Substitutions in an antibody Fv against a GreA/GreB domain protein

A surface that mixes nonpolar and charged side chains poses two problems at once. A binder must cover the nonpolar groups closely enough to exclude water, while finding partners for any charges it buries. Here that surface was a largely helical site on a GreA/GreB C-terminal domain-containing protein from Sphingomonadales, where leucine, isoleucine and alanine lay among acids and arginines. All structures and binding outcomes were computed, and none was measured.

Target sequence: MIADAPASLRPAIILADKEADTLLELAIALSDRCPDLCRMLADEVDRAKIVAKSDLPSNVTTIGSIVRFHDEGSGAVRTVEIVYPSQADIALDRVSVMSPIGAGLIGLSEGQSISWPDLQGRYRRLSIQRVTNPSKSDER

Starting antibody: VH: DVQLQESGPSLVKPSQTLSLTCSVTGDSSRSFMWSWIRKFPGNRLEYMGYVLVRGKTGYNPSLKSRISITRDTSKNQYYLDLNSVTTEDTATYYCANLLEGYWGQGTLVTVSA VL: DIVLTQSPATLSVTPGNSVSLSCRASQSVGTSLHWYQQKSHESPRLLIKAASERMSGIPSRFSGSGSGTDFTLSINSVETEDFGMYFCQQRGLLSFTFGGGTKLEIK

Predicted complex (target, then binder):
Amino acid sequence: MIADAPASLRPAIILADKEADTLLELAIALSDRCPDLCRMLADEVDRAKIVAKSDLPSNVTTIGSIVRFHDEGSGAVRTVEIVYPSQADIALDRVSVMSPIGAGLIGLSEGQSISWPDLQGRYRRLSIQRVTNPSKSDER
Amino acid sequence: DVQLQESGPSLVKPSQTLSLTCSVTGDSSRSFMWSWIRKFPGNRLEYMGYVLVRGKTGYNPSLKSRISITRDTSKNQYYLDLNSVTTEDTATYYCANLLEGYWGQGTLVTVSA
Amino acid sequence: DIVLTQSPATLSVTPGNSVSLSCRASQSVGTSLHWYQQKSHESPRLLIKAASERMSGIPSRFSGSGSGTDFTLSINSVETEDFGMYFCQQRGLLSFTFGGGTKLEIK
């Protein structure tokens, strides 16, 4: 059941076109190490609303976003930065997009929730409370 | 359960374009990458390239100037075009989903004047 | 560009004996190395995934080992249905390449 989500709570995510392609390529490259997560992320990319990078809403989680979210499995509220796998650093709260948390949050907007499995395949809800997207705020 | 079937001409003349179709049936809803592979008469396998569900491709550098892999998701079909073929392109051509281990039965294409 | 070198090119064996097939990568592929069997007139069949994970339905006499650049497929007590071609494949860096193959034939 790790590969299959419950039917009820998987809203379509929003991705920039180049990030959608990058996520699929990462899923291919890491499929031997985390096959179920990679397949699930690829499914989310397939279902995603794809936009140009300049059209990505400022409240959508993307690479580089700082995201505050509630994990109903642990009951905790956490704030993390979503990064590529090579940039992950637990001490700095930098979470790989190719981790259960990162993959579950990518492409979600503030206020959205997703039912998403942990590494053991147990589903719980991740709810986004705040997205800070510094790449747009730093464009000046 | 997923089934793949290659189709196309079995004979192509030098300098022409070799065009093949991969038709996919069964439950392919979880598949996101489709590949073309060929086997030469000496039993050597060559990975040719892939197409992702979103249409992005990746090609073997030795073929990059001649190869095109495309898709029609409404027909669940994936296409191989190989331009400017020579007799050295004679091979059995397979479509496959390598991540899930599904292969077509293969189709022999002979390039001959 | 990762090159996979398989050795030997041909391996003659009497059924009942055990053999090892080698695959060496020109640079590390971690454990992303896969083994295929192809018998005459058949499509390739995946035997071993990710260096050592035997696929469902593959006899226990097949096993894989190795990581990085050196990998081995072992067949304990070869049976007559095992003769054919064996290929290694890597998927690292989106560079899906096959080795040149080892032909396993009856001695």
């Amino acid at each position: 059941m790790i590969a299959d989500a419950p039917a009820s709570l998987r809203p379509a995510i929003i991705l920039a076109d180049k990030e959608a392609d990058t996520l699929l390529e990462l899923a291919i490259a890491l499929s031997d190490r985390c096959p179920d997560l990679c397949r699930m992320l690829a499914d989310e990319v397939d279902r995603a609303k794809i936009v140009a990078k300049s059209d990505l809403p400022s409240n959508v989680t993307t690479i580089g976003s700082i995201v505050r979210f509630h994990d109903e499995g642990s009951g905790a509220v956490r704030t993390v930065e979503i990064v590529y796998p090579s940039q992950a650093d637990i001490a700095l709260d930098r979470v790989s997009v190719m981790s259960p948390i990162g993959a579950g949050l990518i492409g979600l907007s503030e206020g959205q929730s997703i039912s998403w499995p942990d590494l053991q395949g147990r589903y719980r809800r991740l709810s986004i409370q705040r997205v800070t997207n510094p790449s747009k705020s730093d464009e000046r | 359960d997923v089934q793949l079937q290659e189709s196309g001409p079995s004979l192509v003349k030098p300098s022409q374009t070799l065009s093949l179709t991969c038709s996919v049936t069964g439950d392919s809803s979880r598949s996101f990458m489709w590949s073309w592979i060929r086997k030469f008469p000496g039993n050597r396998l060559e990975y040719m390239g892939y197409v992702l569900v979103r249409g992005k491709t990746g090609y073997n550098p030795s073929l990059k100037s001649r190869i095109s892999i495309t898709r029609d998701t409404s027909k669940n079909q994936y296409y191989l075009d190989l331009n400017s073929v020579t007799t050295e392109d004679t091979a059995t051509y397979y479509c496959a989903n390598l991540l899930e281990g599904y292969w077509g039965q293969g189709t022999l294409v002979t390039v001959s004047a | 560009d990762i090159v996979l070198t398989q050795s030997p090119a041909t391996l003659s064996v009497t059924p009942g004996n055990s053999v090892s097939l080698s695959c060496r990568a020109s640079q590390s592929v971690g454990t992303s190395l896969h083994w295929y069997q192809q018998k005459s007139h058949e499509s390739p069949r995946l035997l071993i995934k990710a260096a050592s994970e035997r696929m469902s339905g593959i006899p226990s006499r097949f096993s894989g080992s190795g990581s990085g650049t050196d990998f081995t497929l072992s067949i304990n007590s070869v049976e007559t249905e095992d003769f054919g071609m064996y290929f290694c494949q890597q998927r690292g860096l989106l560079s899906f390449t096959f080795g040149g193959g080892t032909k396993l034939e009856i001695k």

Numbering runs sequentially along each chain rather than following an antibody scheme. Binder residues carry the prefix VH or VL, and all others belong to the target.

In the starting model, VH F32, VH M33, VH L52, VH L99, VL L94 and VL F96 gathered around target I28. VH R54 and VH K56 formed salt bridges with D21 and E25, respectively, and VL R91 formed one with D32. Each mutant was built on the best design so far, called the template, and compared with it.

1. Binding after VH S29T, VL R91Y and VL F96W was predicted to be much weaker. No reliable pose emerged, so only the old contacts offered clues. Tyrosine could not reproduce the salt bridge from VL R91 to target D32, and tryptophan may have crowded I28, where VL F96 had packed. VH S29 had only grazed D43. The starting design remained the template.

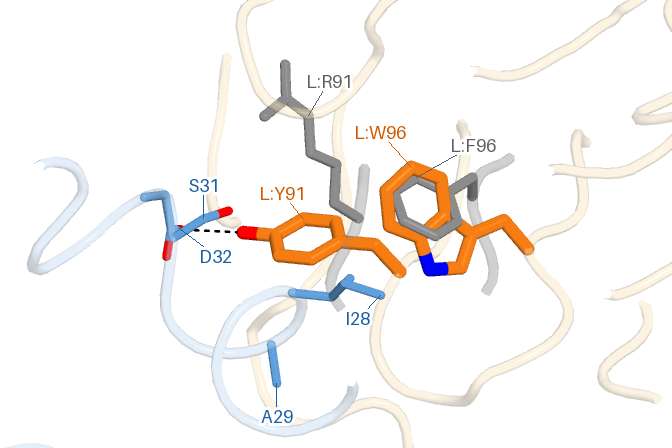
VL R91Y and VL F96W near target I28 and D32, with old side chains in gray, new ones in orange and target residues in blue, as in all close-ups. Here and below, any dashes link polar atoms that lie close in one sampled model; the text follows the consensus of the predictions, so the two can differ.

2. VH F32I, VH R54Y and VH K56Y amounted to a large downgrade in predicted binding. The mutant could not be placed with confidence. The tyrosines removed the charges that had paired with target D21 and E25, while isoleucine replaced a ring that had covered A27, I28 and A42. Either loss could have mattered.

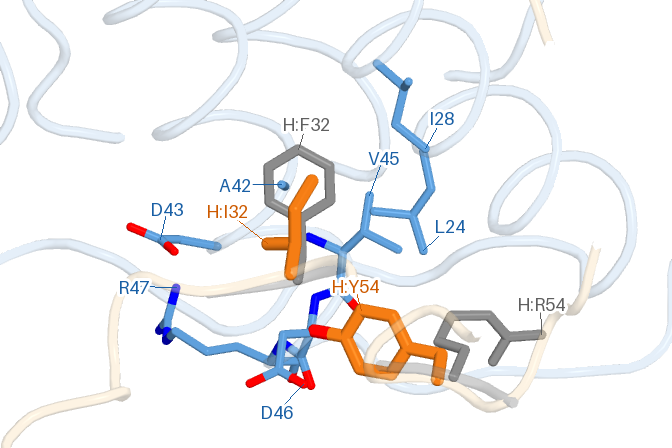
VH R54Y and VH F32I, laid onto the template's pose, near target L24, I28, A42 and D46.

3. For VH M33L, VL E53M and VL R91K, the computed binding verdict was favorable. VH L33 still packed on target I28, and VL K91 kept the D32 salt bridge while adding contact with I28. VL position 53, in CDR-L2, made no steady contact before or after. The pose shifted: VH Y50 met L24, VH L52 and VH V53 engaged D46, and VH R30 left the like-charged R39. This new seating may explain the gain, though no single substitution could be credited. The mutant became the template.

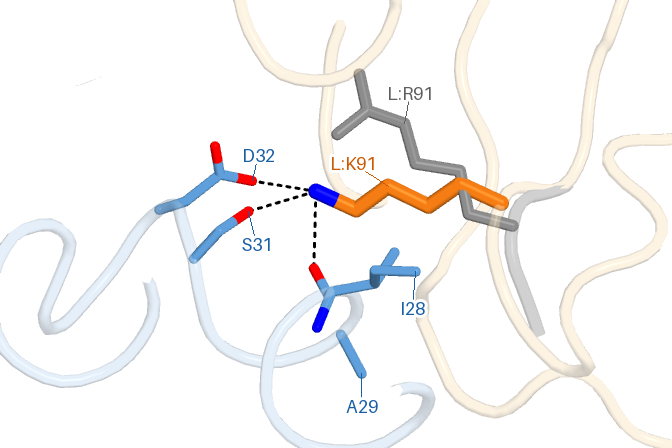
VL R91K near target I28, S31 and D32, with the old binder laid onto the new pose.

4. VH F32V, VH R54N and VL L94Y appeared in the model to impair binding severely. No dependable pose was found. In the new template, VH F32 lay against target I28, R39 and A42, while VH R54 paired with D43 and packed on D46 and R47. Valine and asparagine probably lacked the reach for those roles. Tyrosine also added bulk where VL L94 had met D21, L24 and E25.

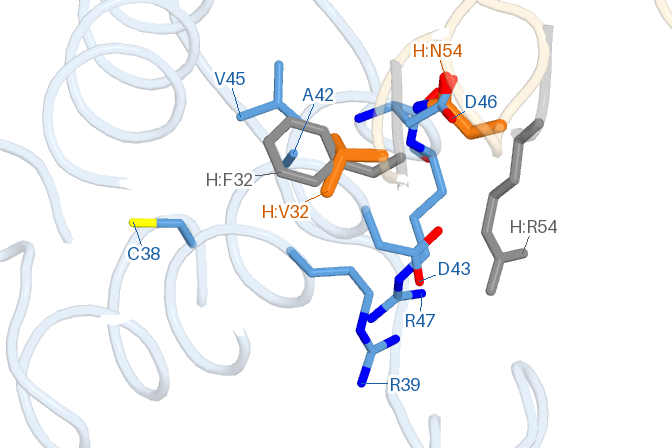
VH F32V and VH R54N, laid onto the template's pose, near target R39, A42, D43 and D46.

5. VH F32L, VL K49R and VL F96Y were expected to make the antibody a less potent binder. The framework residue VL R49 preserved the salt bridge to target D32, but VL Y96 only brushed I28, and VH L32 traded R39 for L24. The pose shifted, returning VH R54 to D21 and undoing the contacts that VH Y50, VH L52 and VH V53 had gained, a plausible source of the decline.

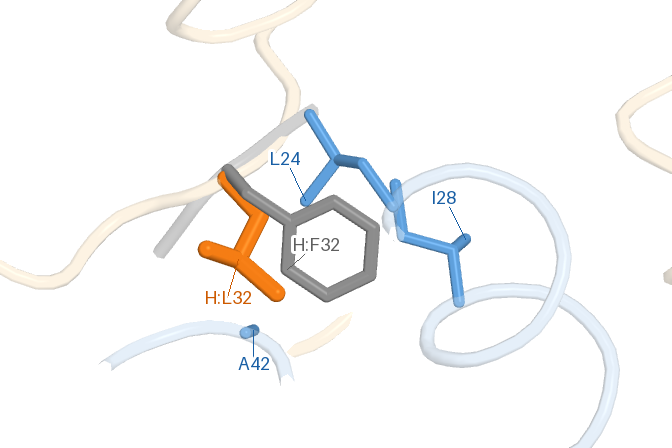
VH F32L near target L24, I28 and A42, with the old binder laid onto the new pose.

6. With VH S29V, VL K91R and VL L93G, the complex was predicted to form about as readily. VH V29 kept the hydrogen bond to target R39, which used the binder's backbone and so did not need serine. VL R91 lost steady contact with I28 and D32, whereas VL G93 gained a backbone hydrogen bond to E25. These changes may have cancelled, or each may have mattered little. The template was retained.

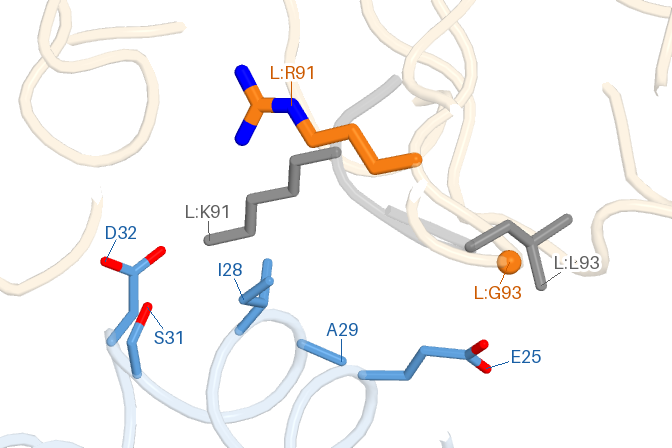
VL K91R and VL L93G near target E25, I28 and D32.

7. Predicted binding after VH F32S, VH V53K and VH K56H was far weaker. Serine gave up the ring's packing on target I28, R39 and A42 and touched D46 instead. VH K53 kept its backbone bond to D46, but VH H56 left V45 and D46 for I50. In the shifted pose, the salt bridges from VH R54 to D43 and VL K49 to D32 broke. A new one from VH E100 to R39 apparently could not compensate.

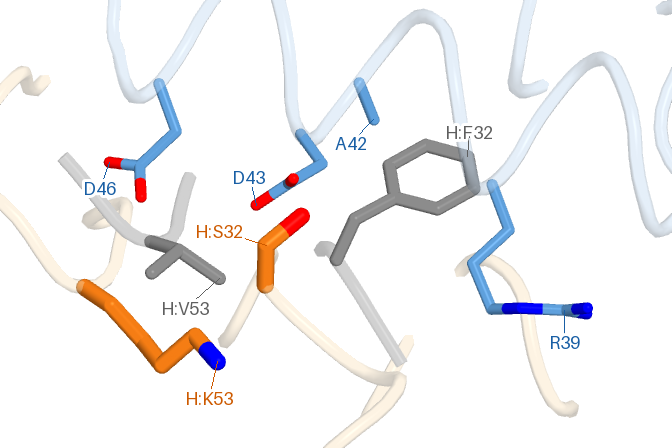
VH F32S and VH V53K near target R39, A42 and D46, with the old binder laid onto the new pose.

8. VH L52I, VH R54G and VH G55A, all in CDR-H2, counted as a downgrade in modelled binding. VH I52 retained target L24 but lost D46, and VH A55 grazed D46 as glycine had. VH G54 kept its backbone bond to D46 but had no side chain to pair with D43. The neighboring VH Y50, VH V53 and VH K56 also lost contacts, suggesting that the loop had loosened.

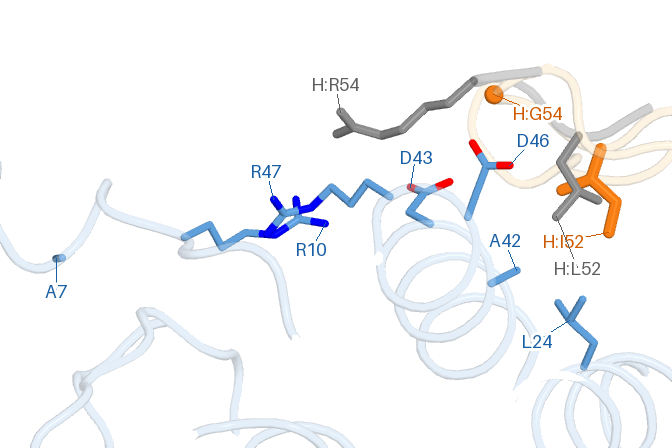
VH R54G and VH L52I near target L24, D43, D46 and R47.

9. For VH S31A, VH L33S and VH L52Q, the predicted verdict on binding was strongly unfavorable. The model gave no trustworthy pose. VH S31 had made no steady contact, but the two leucines had covered target I28 and L24. Polar replacements would pay to shed water there without finding hydrogen-bond partners on those side chains, a likely reason for the result.

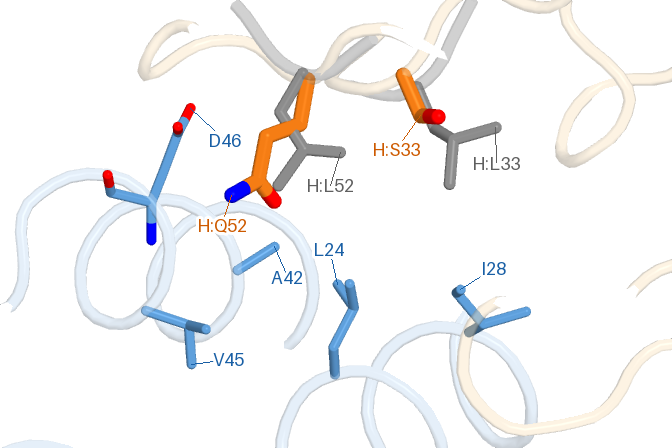
VH L52Q and VH L33S, laid onto the template's pose, near target L24, I28 and D46.

10. When VH L52V, VH G55P and VL K91E were modelled, they appeared to impair binding greatly. The pose was uncertain. Glutamate put a negative charge where VL K91 had paired with target D32, inviting repulsion. Valine shortened the side chain that had reached L24 and D46, and proline may have distorted CDR-H2 where glycine had allowed flexibility.

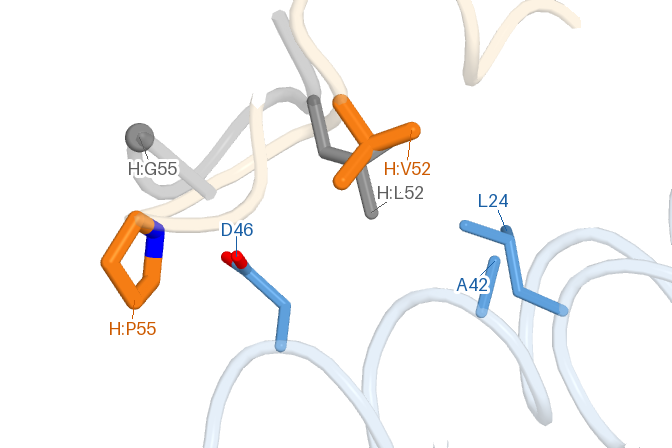
VH L52V and VH G55P near target L24, A42 and D46.

11. VH S29W, VH R30H and VH L99Q left the antibody less potent in predicted binding. The two CDR-H1 positions lost a backbone bond to target R39 and a salt bridge to D36, respectively, while VH Q99 still packed on I28. As in mutant 5, the pose shifted, VH R54 returned to D21, and CDR-H2 lost contacts with L24 and D46. That arrangement again seemed the poorer one.

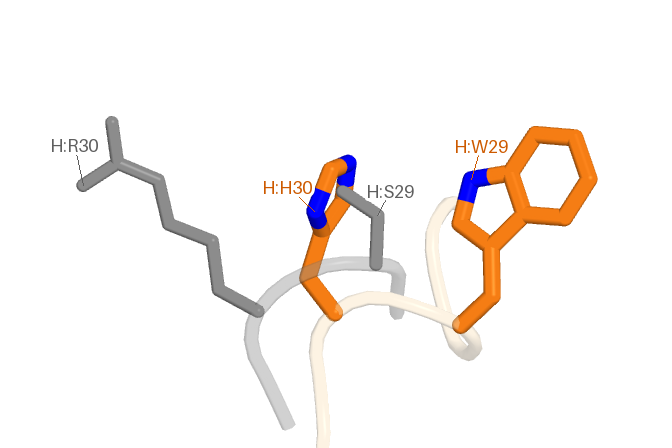
VH R30H and VH S29W, with the old binder laid onto the new pose and no target residue close enough to be drawn.

12. With VH F32L, VL S32D and VL L94R, the complex was expected to form much less readily. VH L32 held only target A42, and VL R94 gave up the leucine's packing on D21, L24 and E25 without finding a steady salt bridge. VL D32 skimmed A29 as serine had, but brought another acid to an acidic helix. New packing by VL L93 on E25 and I28 apparently did not offset these costs.

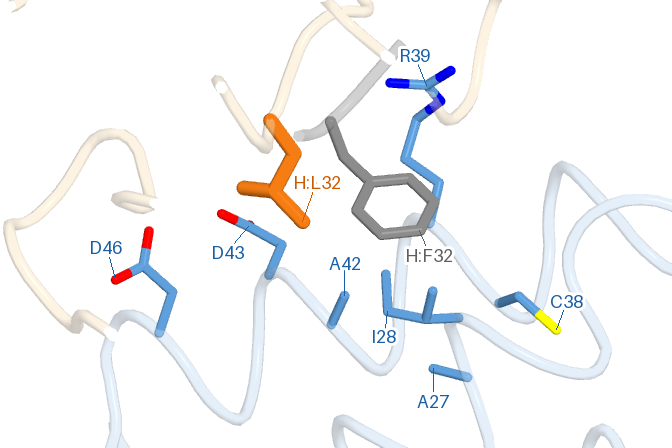
VH F32L near target I28, R39 and A42.

13. Computed binding after VH F32V, VH R54S and VL L93H was much weaker. No confident placement emerged. VL L93 had scarcely touched target E25, so suspicion fell on the VH pair. As in mutant 4, both the ring over A42 and the charge paired with D43 had given way to short side chains.

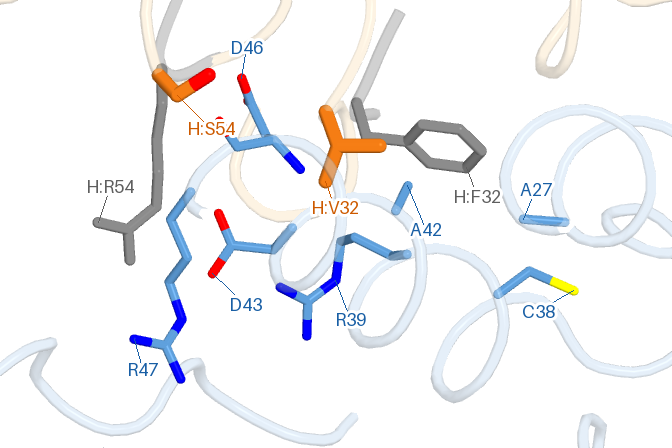
VH F32V and VH R54S, laid onto the template's pose, near target R39, A42, D43 and D46.

14. VH S29N, VH K56P and VH L99T represented a large downgrade in predicted binding. Without a reliable pose, the cause stayed open. VH K56 had packed on target V45 and D46 and made a backbone bond to D46, and proline lacks both its reach and its amide hydrogen. Threonine offered I28 less surface than VH L99 had, while asparagine could in principle have kept the backbone bond to R39.

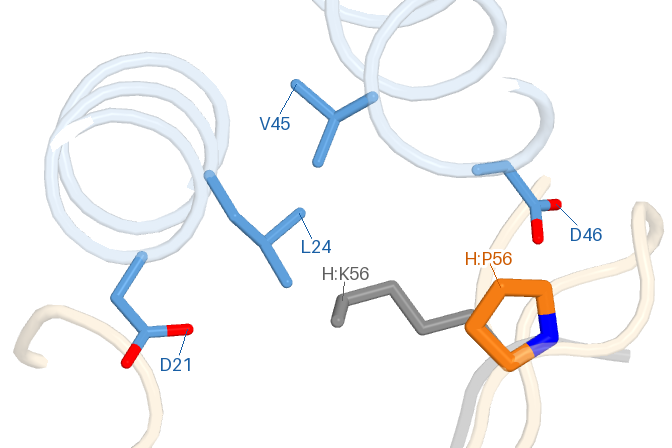
VH K56P, laid onto the template's pose, near target V45 and D46.

15. For VH L33V, VH L52V and VL L93E, the modelled binding verdict was strongly unfavorable. VH V33 lost target I28, and VH V52 lost D46 and only skimmed L24. Valine is nonpolar but one carbon shorter than leucine, so length seemed to matter as well as polarity. VL E93 made no steady contact, although its predecessor had sat beside the acidic E25.

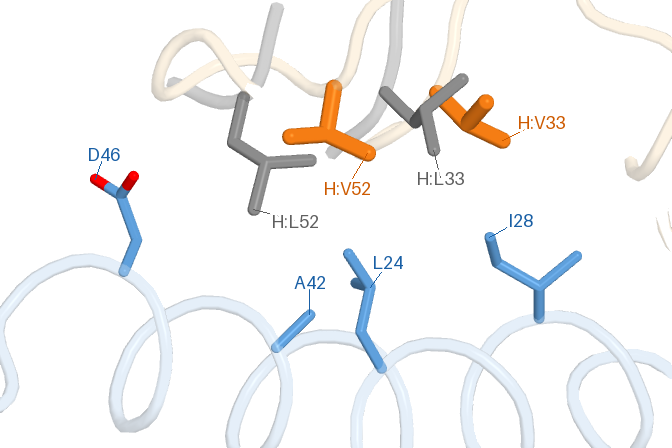
VH L52V and VH L33V near target L24, I28 and D46.

16. VL T31D, VL L93Q and VL F96I appeared in the model to enhance binding. VL position 31, previously without steady contact, now formed a salt bridge with target R33. VL Q93 packed on E25, and VL K91 and VL L94 gained hydrogen bonds involving A29 and E25, respectively. These additions plausibly outweighed the loss of I28 packing at VL position 96. The mutant became the template.

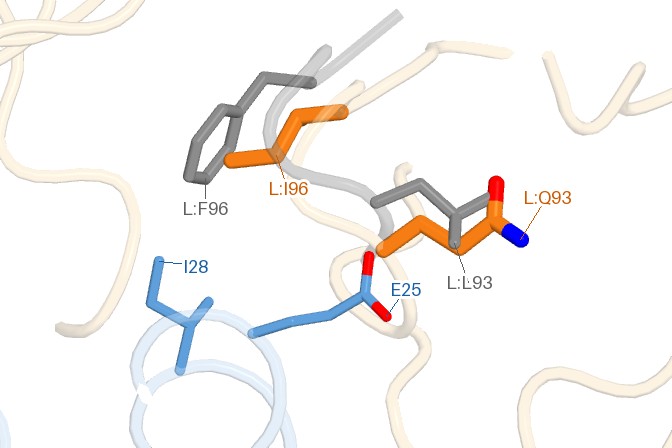
VL L93Q and VL F96I near target E25 and I28.

17. VH R30D, VL L94N and VL S95P were predicted to make the antibody a more potent binder. The contacts did not readily explain why. VH D30 gave up the salt bridge to target D36 and only grazed R39. VL N94 kept the backbone bond to E25 but lost the leucine's packing, and VL Q93 also left E25. VL P95 made no steady contact, though it may have stiffened CDR-L3. All three substitutions were kept.

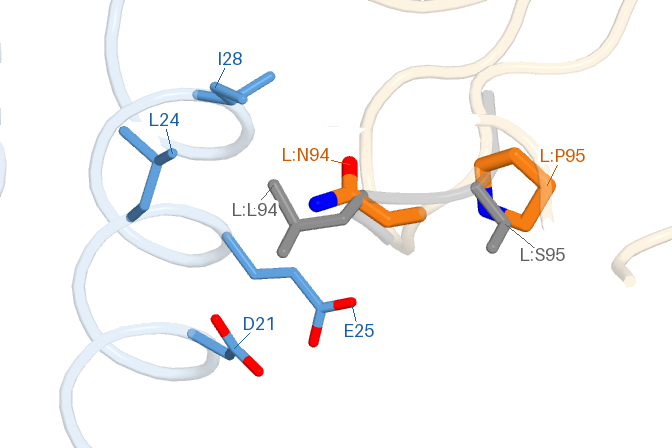
VL L94N and VL S95P near target D21, L24, E25 and I28.

Mutant 17 was the best design overall, with a confidently modelled interface and far better predicted binding than the start. It carried VH R30D and M33L, together with VL T31D, E53M, R91K, L93Q, L94N, S95P and F96I.

Final antibody: VH: DVQLQESGPSLVKPSQTLSLTCSVTGDSSDSFLWSWIRKFPGNRLEYMGYVLVRGKTGYNPSLKSRISITRDTSKNQYYLDLNSVTTEDTATYYCANLLEGYWGQGTLVTVSA VL: DIVLTQSPATLSVTPGNSVSLSCRASQSVGDSLHWYQQKSHESPRLLIKAASMRMSGIPSRFSGSGSGTDFTLSINSVETEDFGMYFCQQKGQNPITFGGGTKLEIK

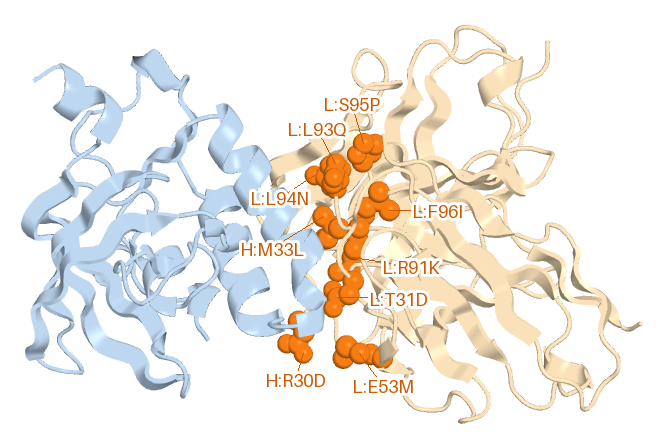
The whole final complex, with the target in pale blue, the binder in pale orange and side chains that differ from the start as orange spheres.

Because substitutions always came in threes, the preferences at individual positions remained inferences. The predictions favored nonpolar cover with enough reach: phenylalanine at VH 32 over target C38, R39 and A42, leucines at VH 33 and VH 99 on I28, and VH Y50 and VH L52 on L24. They also favored seating CDR-H2 against D46 through the backbones of VH V53, VH R54 and VH K56, with the arginine paired to D43 and the lysine packed on V45.

On the VL side, the predictions favored matched charges, with aspartate at VL 31 for target R33 and a basic residue at VL 91 near D32. Lysine made that salt bridge in the final model, though arginine was tolerated without it. VL 94 contributed a backbone bond to E25, and large nonpolar side chains were not required at VL 93 or VL 94, nor an aromatic ring at VL 96.

The changes to avoid, judging from the mutants predicted to bind worse, were smaller side chains at VH 32, short or polar ones at VH 33 and VH 52, loss of the arginine at VH 54, proline in CDR-H2, and new acids facing target E25 or D32.